# Designing an antibody Fv against an Acidobacteriota NADP-binding domain protein

The binder covers a surface made of the target's N-terminal loop, two helix ends with the glycine-containing turns that follow them, and a neighbouring strand. This patch offers exposed backbone, several arginines, an aspartate, a histidine and a few nonpolar side chains. It belongs to a 6-phosphogluconate dehydrogenase NADP-binding domain-containing protein from unclassified Acidobacteriota, of which the sequence here may be a single domain.

Target sequence: MTRTPVGMIGLGIMGSAMSANLIKAGNDVIGYDILAKRRQAHRRAGGHIARSCSDVGSRASVVMSNRR

Starting Fv: VH: QVQLQQSGPELVRPGASVKMSCKASGYTFTIYFMHWVKQRPGQALEWIGMIAVEFGVPTLNQKFRGKATLNVDKSSNTAYMQLSSLTSEDSAVYYCARLGTYASYWGQGTTLTVSS VL: DIQMTQSPASLSASVGETVTITCRASENDTALLTWYQQKQGKSPQLLVYNGDELAEGVPSRFSGSGSGTQFSLKINSLQPEDFGGYFCQHRSLSRRTFGGGTKLEVK

A model of the two together, with the target as the first chain:
């Protein structure tokens, strides 16, 4: 993926793993999850936190969505 | 053991262009972004931009659009920056850097002097 | 564009004192703040990341704090090796912005 920022909706097992790899590769990742614990973990991994799903959509160049 | 080795100092005339290099070693060059940073003597650091090495796709600070061009040569693990239409304001030390979340690695800097 | 205002630009202090350096962002865009130390003639060194986490090998007398648009670096009980330059870096989506820097000098 050559475009940044990347949006991530859902920061469970799959979303957080994908986000961590994208961040390691140098992408800016803005993410959202309903659970505050998951949002906090995302920030500690170097991610940006959105206020809502729509906030992700408005600020990202490409959006990934994870239901789990 | 990550190293970023930059090209030597440059002395150029106003209006010219210069191309400086940054050779990376000690890591997989293609999976990280390379950043470029300007610092005039005694002054603040100024972010020029970054390049997604895998794809050669730059993102520039708008102040440097038209001034800086970022490129990479993956076969030689080398990033390049060209500065055009040089003026005395371009006289500075230029760093390449791999700016990670938990660690950063900086080249030693390339000094550019634009003398009128 | 996000602008970073770092203050003070220059600060004189004695060994053993506590100092605080601040950075203010012009917008709250969920940014992550990084602090660098730069000794004269040297490349910058990572000091604090994610606003409040110390990089490896950084003494515990350094601490970062803040969120939103206001961020601080505190240095407790200054040591001789702490004098030099300090820069914040605001990491926003697809942009990086450095503060103007602070020169910390021995009194």

Binder residues are marked HC (heavy chain) or LC (light chain), and unmarked residues are the target's. Numbering runs sequentially along each chain, without an antibody scheme. All structures and effects described here are computed predictions, and none has been checked by experiment.

In the starting model, HC F33 rests on G26, LC L93 lies against P5, I30, H48 and R59, and LC R96 forms a salt bridge with D28. Each mutant is compared with its parent, the best design up to that point.

## 1. LC A31F and LC R91N

Together, LC A31F and LC R91N are predicted to be very damaging. In the parent, the LC A31 backbone hydrogen-bonds to R43, while LC R91 bonds to the G46 backbone and, through its own backbone, to H48. The mutant cannot be placed reliably on the target. Asparagine may be too short to reach G46, or phenylalanine too bulky for its site. The starting design remains the parent.

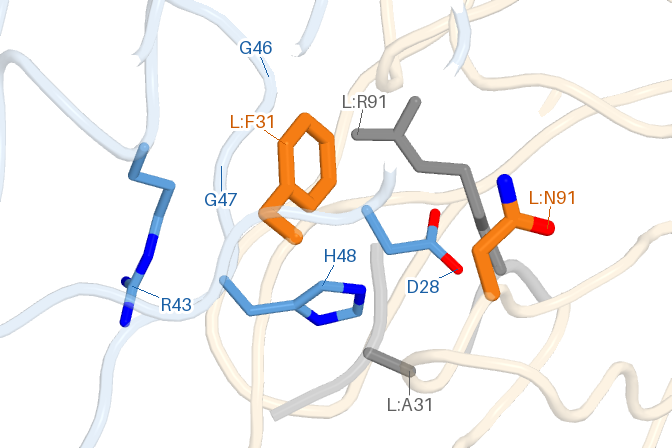
LC R91N and LC A31F, with old side chains in gray, new ones in orange, and target D28, R43, G46, G47 and H48 in blue. Each close-up shows one of several predicted models, with close polar atoms joined by dashes; the text goes by what most predictions agree on, which may be fewer bonds.

## 2. LC L32G and LC S92G

LC L32G with LC S92G is predicted to be highly advantageous. LC 32 gives up its packing on G46 and H48 and only grazes R43, while LC 92 stays at the fringe of D28 and H48. The gains appear nearby: LC T30 hydrogen-bonds to R43 and the I49 backbone, and LC A31 settles against H48. Removing side chains plausibly lets CDR-L1 approach more closely. Both glycines are carried forward.

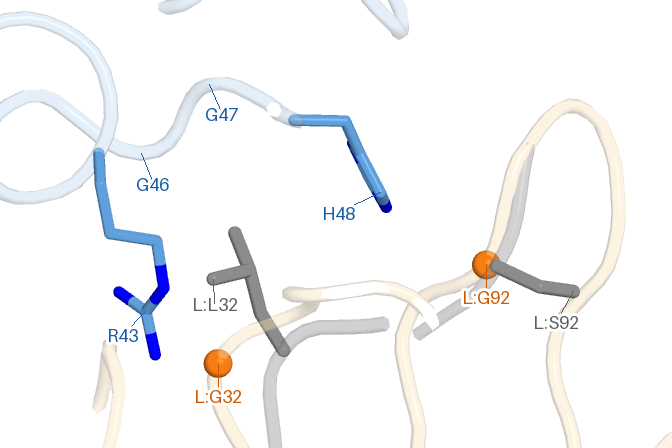
LC L32G and LC S92G beside target R43, G46, G47 and H48.

## 3. HC F33I, HC Y102W and LC D29E

The combination of HC F33I, HC Y102W and LC D29E is predicted to be harmful. The HC F33 ring spans T4, G26 and N27, whereas isoleucine reaches only G26. HC Y102 lies against K24 and A45 and bonds to the A45 backbone, but tryptophan merely brushes K24. LC 29 loses its faint contact with H48 and R59. Reduced heavy-chain coverage is a likely cause, and the parent stays.

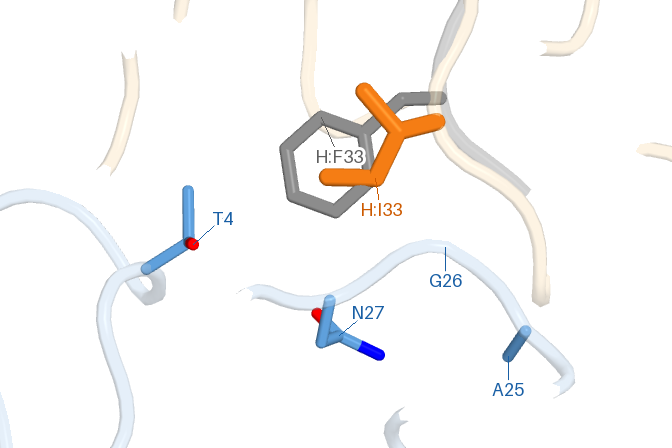
HC F33I with target T4, A25, G26 and N27.

## 4. LC T30D and LC G32K

Introducing LC T30D and LC G32K is predicted to be severely harmful. The parent's LC T30 bonds to R43 and I49 and also packs against I49, while LC G32 skims R43. No dependable binding geometry emerges for the mutant. Aspartate may pack less well than threonine, and lysine adds bulk and positive charge near an arginine. Neither is kept.

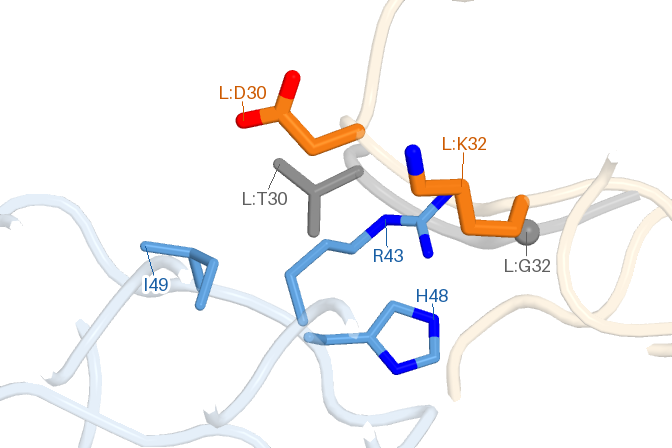
LC T30D and LC G32K laid onto the parent's pose, near target R43, H48 and I49.

## 5. HC Y32E and LC R96K

HC Y32E plus LC R96K is predicted to be strongly damaging, so the parent stands. HC Y32 normally covers A25, and LC R96 pairs with D28; the mutant's contacts are uncertain. Lysine keeps the charge but lacks arginine's flat, forked end, which suits a carboxylate. Glutamate in place of an aromatic ring could equally be responsible.

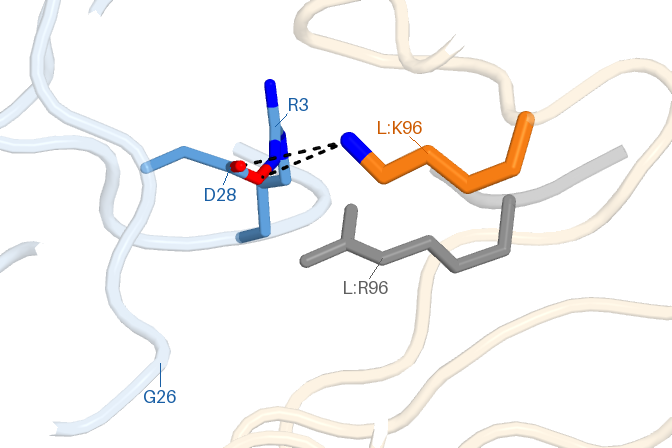
LC R96K with target R3, G26 and D28.

## 6. HC G100L, HC T101L and LC A31N

The mutant carrying HC G100L, HC T101L and LC A31N is predicted to be helpful. HC L101 keeps threonine's contact with I23 and extends to G46, while HC L100 only skirts K24, A25 and G26. LC N31 adds a hydrogen bond to the existing packing on H48. Elsewhere, HC A52 meets T2 and LC S94 meets P5, although HC Y102 loses its bond to A45.

Wider nonpolar coverage and a polar partner for the histidine may both contribute, but their shares cannot be separated. All three mutations enter the new parent.

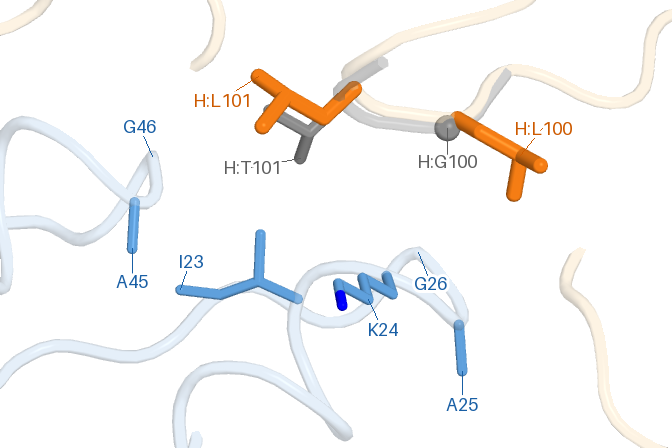
HC T101L and HC G100L among target I23, K24, A25, G26, A45 and G46.

## 7. HC F33A, HC A103S and LC G92S

HC F33A, HC A103S and LC G92S are jointly predicted to be very harmful and are not adopted. The parent's HC F33 covers T2, T4, G26 and N27, whereas HC A103 has no stable contact and LC G92 only marginal ones. The mutant has no trustworthy placement. Loss of the ring is the obvious suspect, though serine at LC 92 may also disturb its loop.

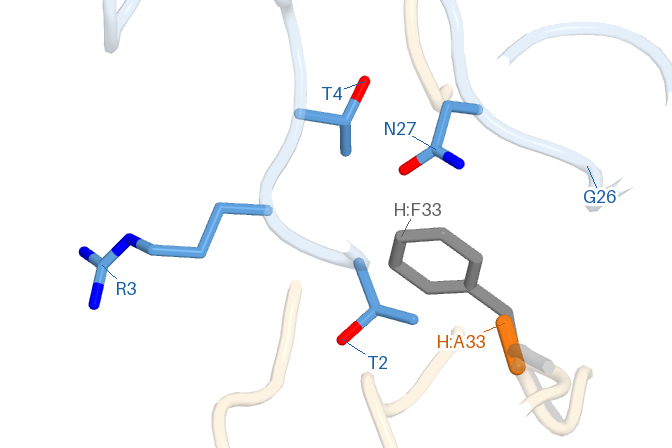
HC F33A superimposed on the parent's pose, with target T2, R3, T4, G26 and N27.

## 8. HC Y32F and LC L93F

Pairing HC Y32F with LC L93F is predicted to be highly damaging. HC 32 still rests on A25. LC F93 retains leucine's partners and adds D28, V29 and A60, but HC F33 and HC A52 lose T2, and LC S94 loses a hydrogen bond to T4. The larger side chain may gain local contact at the cost of the fit around the target's N-terminus. The parent is unchanged.

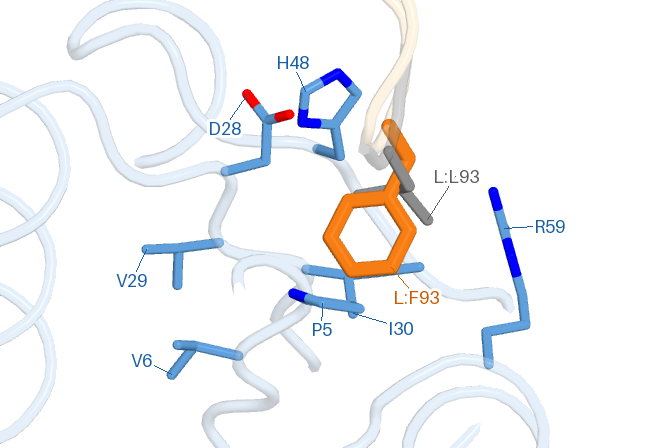
LC L93F amid target P5, D28, V29, I30, H48 and R59.

## 9. LC G92S and LC L93F

LC G92S alongside LC L93F is predicted to be strongly harmful. Serine, like glycine, hardly engages D28 or H48. Phenylalanine spreads onto D28 and V29, and its backbone bonds to H48. However, HC F33 leaves G26, HC A52 leaves T2, and a bond from LC S94 to T4 again disappears, suggesting a similar shift in seating. The mutant is dropped.

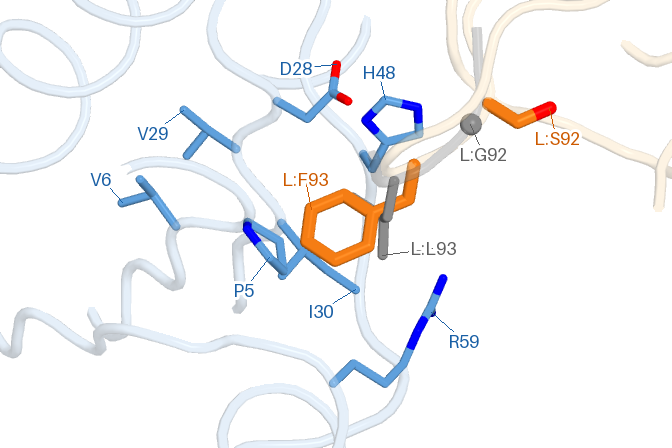
LC L93F and LC G92S with target P5, D28, V29, I30, H48 and R59.

## 10. HC A52N and LC G32K

HC A52N and LC G32K together are predicted to be damaging. Alanine sits against T2, but asparagine scarcely reaches it. Lysine gains packing on H48 while bringing its positive charge close to R43, where repulsion may offset that gain. HC F33 also loses T2, and LC S94 loses P5. The parent is retained.

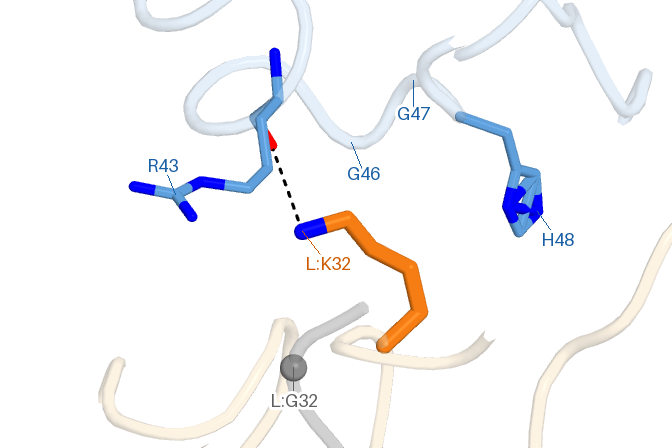
LC G32K next to target R43, G46, G47 and H48.

## 11. HC I31Y and LC L93F

Combining HC I31Y with LC L93F is predicted to be severely damaging, and neither is carried on. Tyrosine loses isoleucine's light touch on T2 and A25. LC F93 again adds D28, V29 and a backbone bond to H48, while HC F33 and HC A52 release T2 and HC F55 releases R3. LC L93F has not appeared alone, but similar losses with different companions point to it.

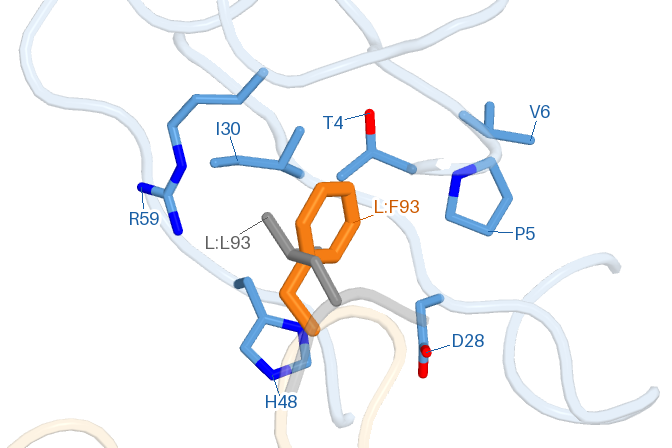
LC L93F surrounded by target T4, P5, D28, I30, H48 and R59.

## 12. LC L93N and LC S94Y

The adjacent mutations LC L93N and LC S94Y are predicted to be very harmful. In the parent, LC S94 fits against P5 and hydrogen-bonds to T4 and D28, next to the nonpolar packing of LC L93. No convincing complex is modelled for the mutant. Asparagine is probably too polar to replace leucine, and tyrosine may not fit serine's space. The parent stays.

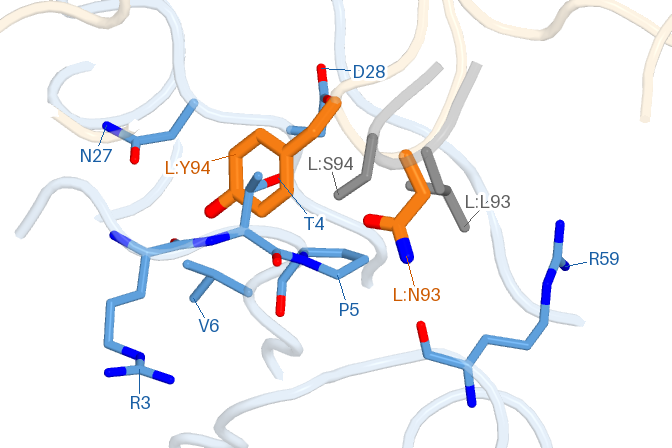
LC S94Y and LC L93N placed on the parent's pose, near target T4, P5, D28 and R59.

## 13. LC G92S, LC L93F and LC S94D

Changing CDR-L3 with LC G92S, LC L93F and LC S94D is predicted to be highly damaging. The parent's segment contacts T4, P5, D28, I30, H48 and R59, but the mutant's position is unresolved. Besides repeating the mutations of mutant 9, it puts a carboxylate near D28, where like charges could repel. None is retained.

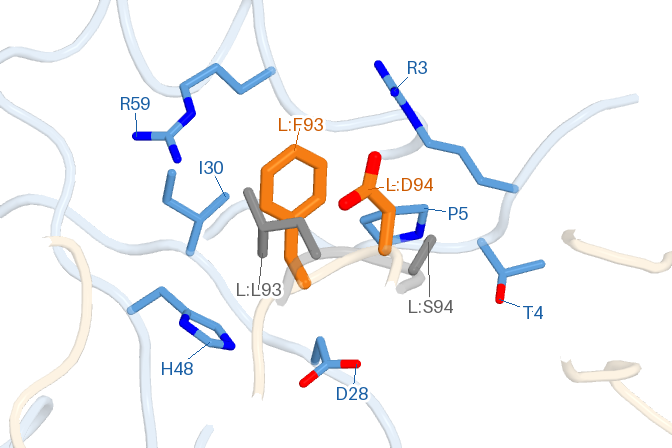
LC L93F and LC S94D with target T4, P5, D28, I30, H48 and R59.

## 14. HC F33L, HC Y102L and LC N31R

As a set, HC F33L, HC Y102L and LC N31R are predicted to be severely harmful. They remove the ring covering T2, T4, G26 and N27, the ring against K24, and the amide bonded to H48. The replacements' contacts cannot be assigned reliably. Leucine may lack the flat area needed, and arginine adds positive charge near an already basic region. The parent holds.

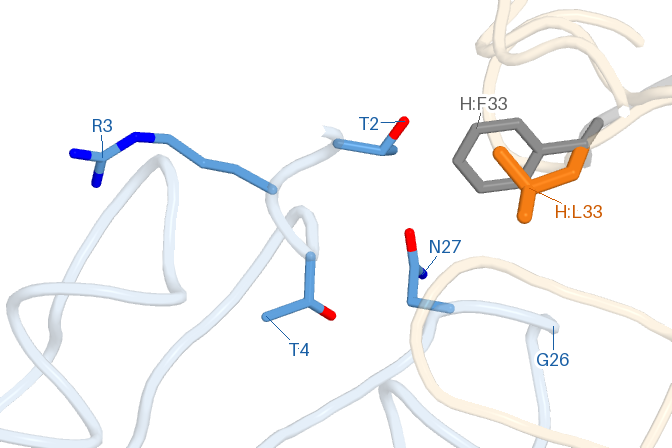
HC F33L facing target T2, R3, T4, G26 and N27.

## 15. HC F55Y and LC R96L

HC F55Y with LC R96L is predicted to be very damaging and is set aside. In the parent, HC F55 lies against R3 and LC R96 pairs with D28; the mutant finds no well-defined orientation. Tyrosine adds only a hydroxyl, whereas leucine cannot form a salt bridge. That makes LC R96L the likelier cause, though it is not isolated.

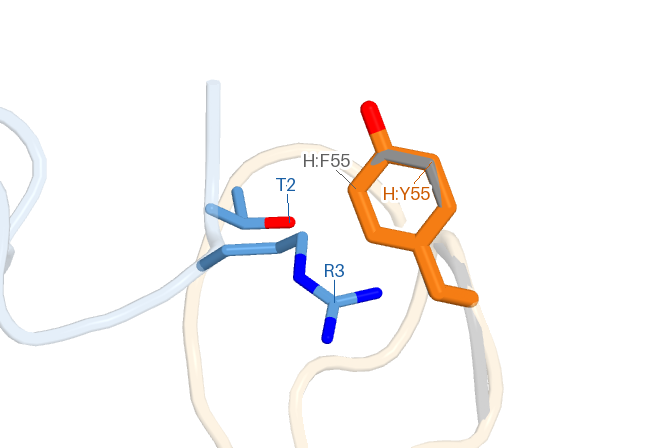
HC F55Y overlaid on the parent's pose, beside target T2 and R3.

## 16. LC G32P, LC E53K and LC R91K

LC G32P, LC E53K and LC R91K are collectively predicted to be harmful. Proline grazes R43 much as glycine does. Reversing the charge at LC 53 removes a salt bridge with R44. LC K91 keeps its backbone bond to H48 but loses arginine's links to D28 and G46, and HC L101 also leaves G46. The lost polar pairings probably account for the decline, and the parent remains.

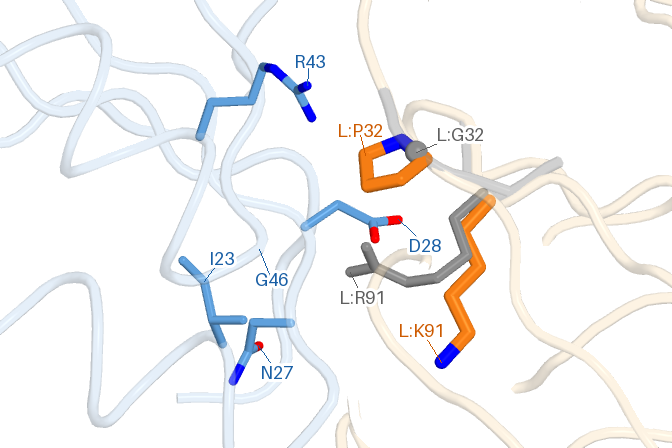
LC R91K and LC G32P with target I23, N27, D28, R43 and G46.

## 17. HC L100F and LC D52S

The pair HC L100F and LC D52S is predicted to be damaging. Phenylalanine turns a glancing contact with A25 into packing, but serine gives up the salt bridge to R44. LC D29 gains a salt bridge with R59, and LC N31 reaches G46 and G47. Meanwhile HC L101 loses G46, LC L93 loses R59, and LC S94 loses a bond to T4. These mixed changes give no clear explanation. The parent is kept.

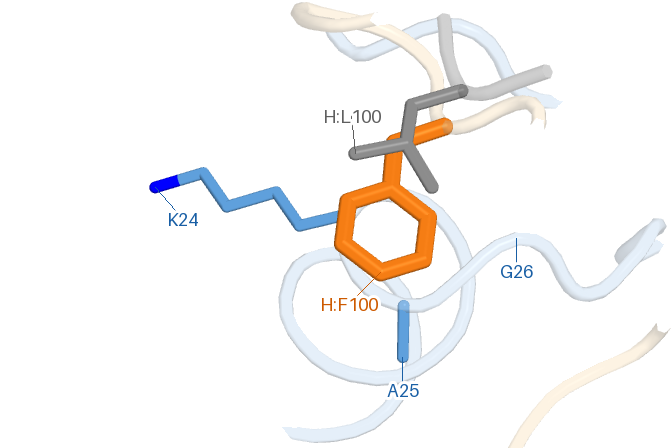
HC L100F near target K24, A25 and G26.

## 18. HC F55Q, LC G32Q and LC G92F

A mutant with HC F55Q, LC G32Q and LC G92F is predicted to be strongly harmful and does not replace the parent. It removes the ring against R3 and adds side chains where glycines lightly touch R43, D28 and H48. Its placement is too uncertain to interpret, but crowding of the light-chain loops and lost packing on R3 are both plausible.

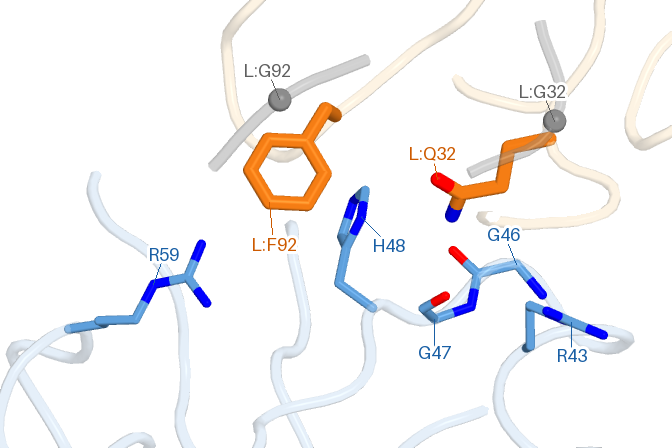
LC G32Q and LC G92F with target R43, G46, G47, H48 and R59.

## The resulting design

The best design overall is mutant 6, which carries HC G100L, HC T101L, LC A31N, LC L32G and LC S92G. It is predicted to be far better than the starting Fv, and its interface is modelled with moderate confidence.

Final Fv: VH: QVQLQQSGPELVRPGASVKMSCKASGYTFTIYFMHWVKQRPGQALEWIGMIAVEFGVPTLNQKFRGKATLNVDKSSNTAYMQLSSLTSEDSAVYYCARLLLYASYWGQGTTLTVSS VL: DIQMTQSPASLSASVGETVTITCRASENDTNGLTWYQQKQGKSPQLLVYNGDELAEGVPSRFSGSGSGTQFSLKINSLQPEDFGGYFCQHRGLSRRTFGGGTKLEVK

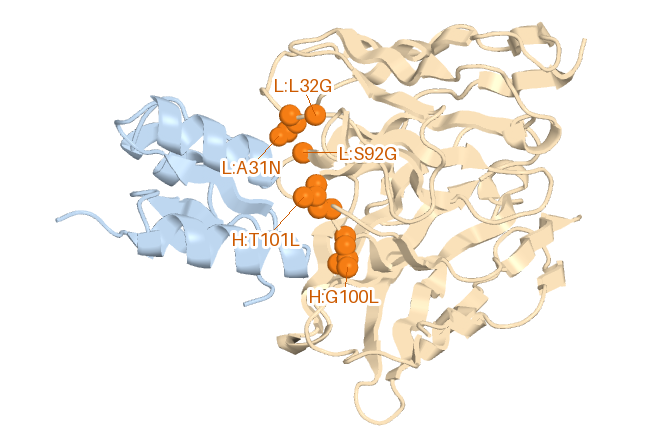
The whole final complex, with the target in pale blue, the binder in pale orange and side chains that differ from the start as orange spheres.

## What this target wants from a binder

Every mutant combines mutations, so preferences at single positions are inferences. Among polar contacts, the predictions favor arginines at LC 91 and LC 96 facing D28, acidic residues at LC 52 and LC 53 facing R44, and asparagine at LC 31 against H48. They also favor keeping LC T30 by R43 and a small hydroxyl side chain at LC 94 beside T4 and P5.

For packing, they favor phenylalanine at HC 33 across the N-terminal loop and the G26 turn, leucine at HC 101 on I23 and G46, and leucine at LC 93 among P5, I30, H48 and R59. Aromatic residues at HC 32, HC 55 and HC 102 cover A25, R3 and K24, respectively. Glycines at LC 32 and LC 92 touch little themselves but appear to let their neighbours fit.

The predictions disfavor enlarging those glycines, shrinking HC F33, replacing either D28-facing arginine even with lysine, and bringing positive charge toward R43 or R44. They also disfavor phenylalanine at LC 93, whose extra local contacts come with losses along the target's N-terminal loop.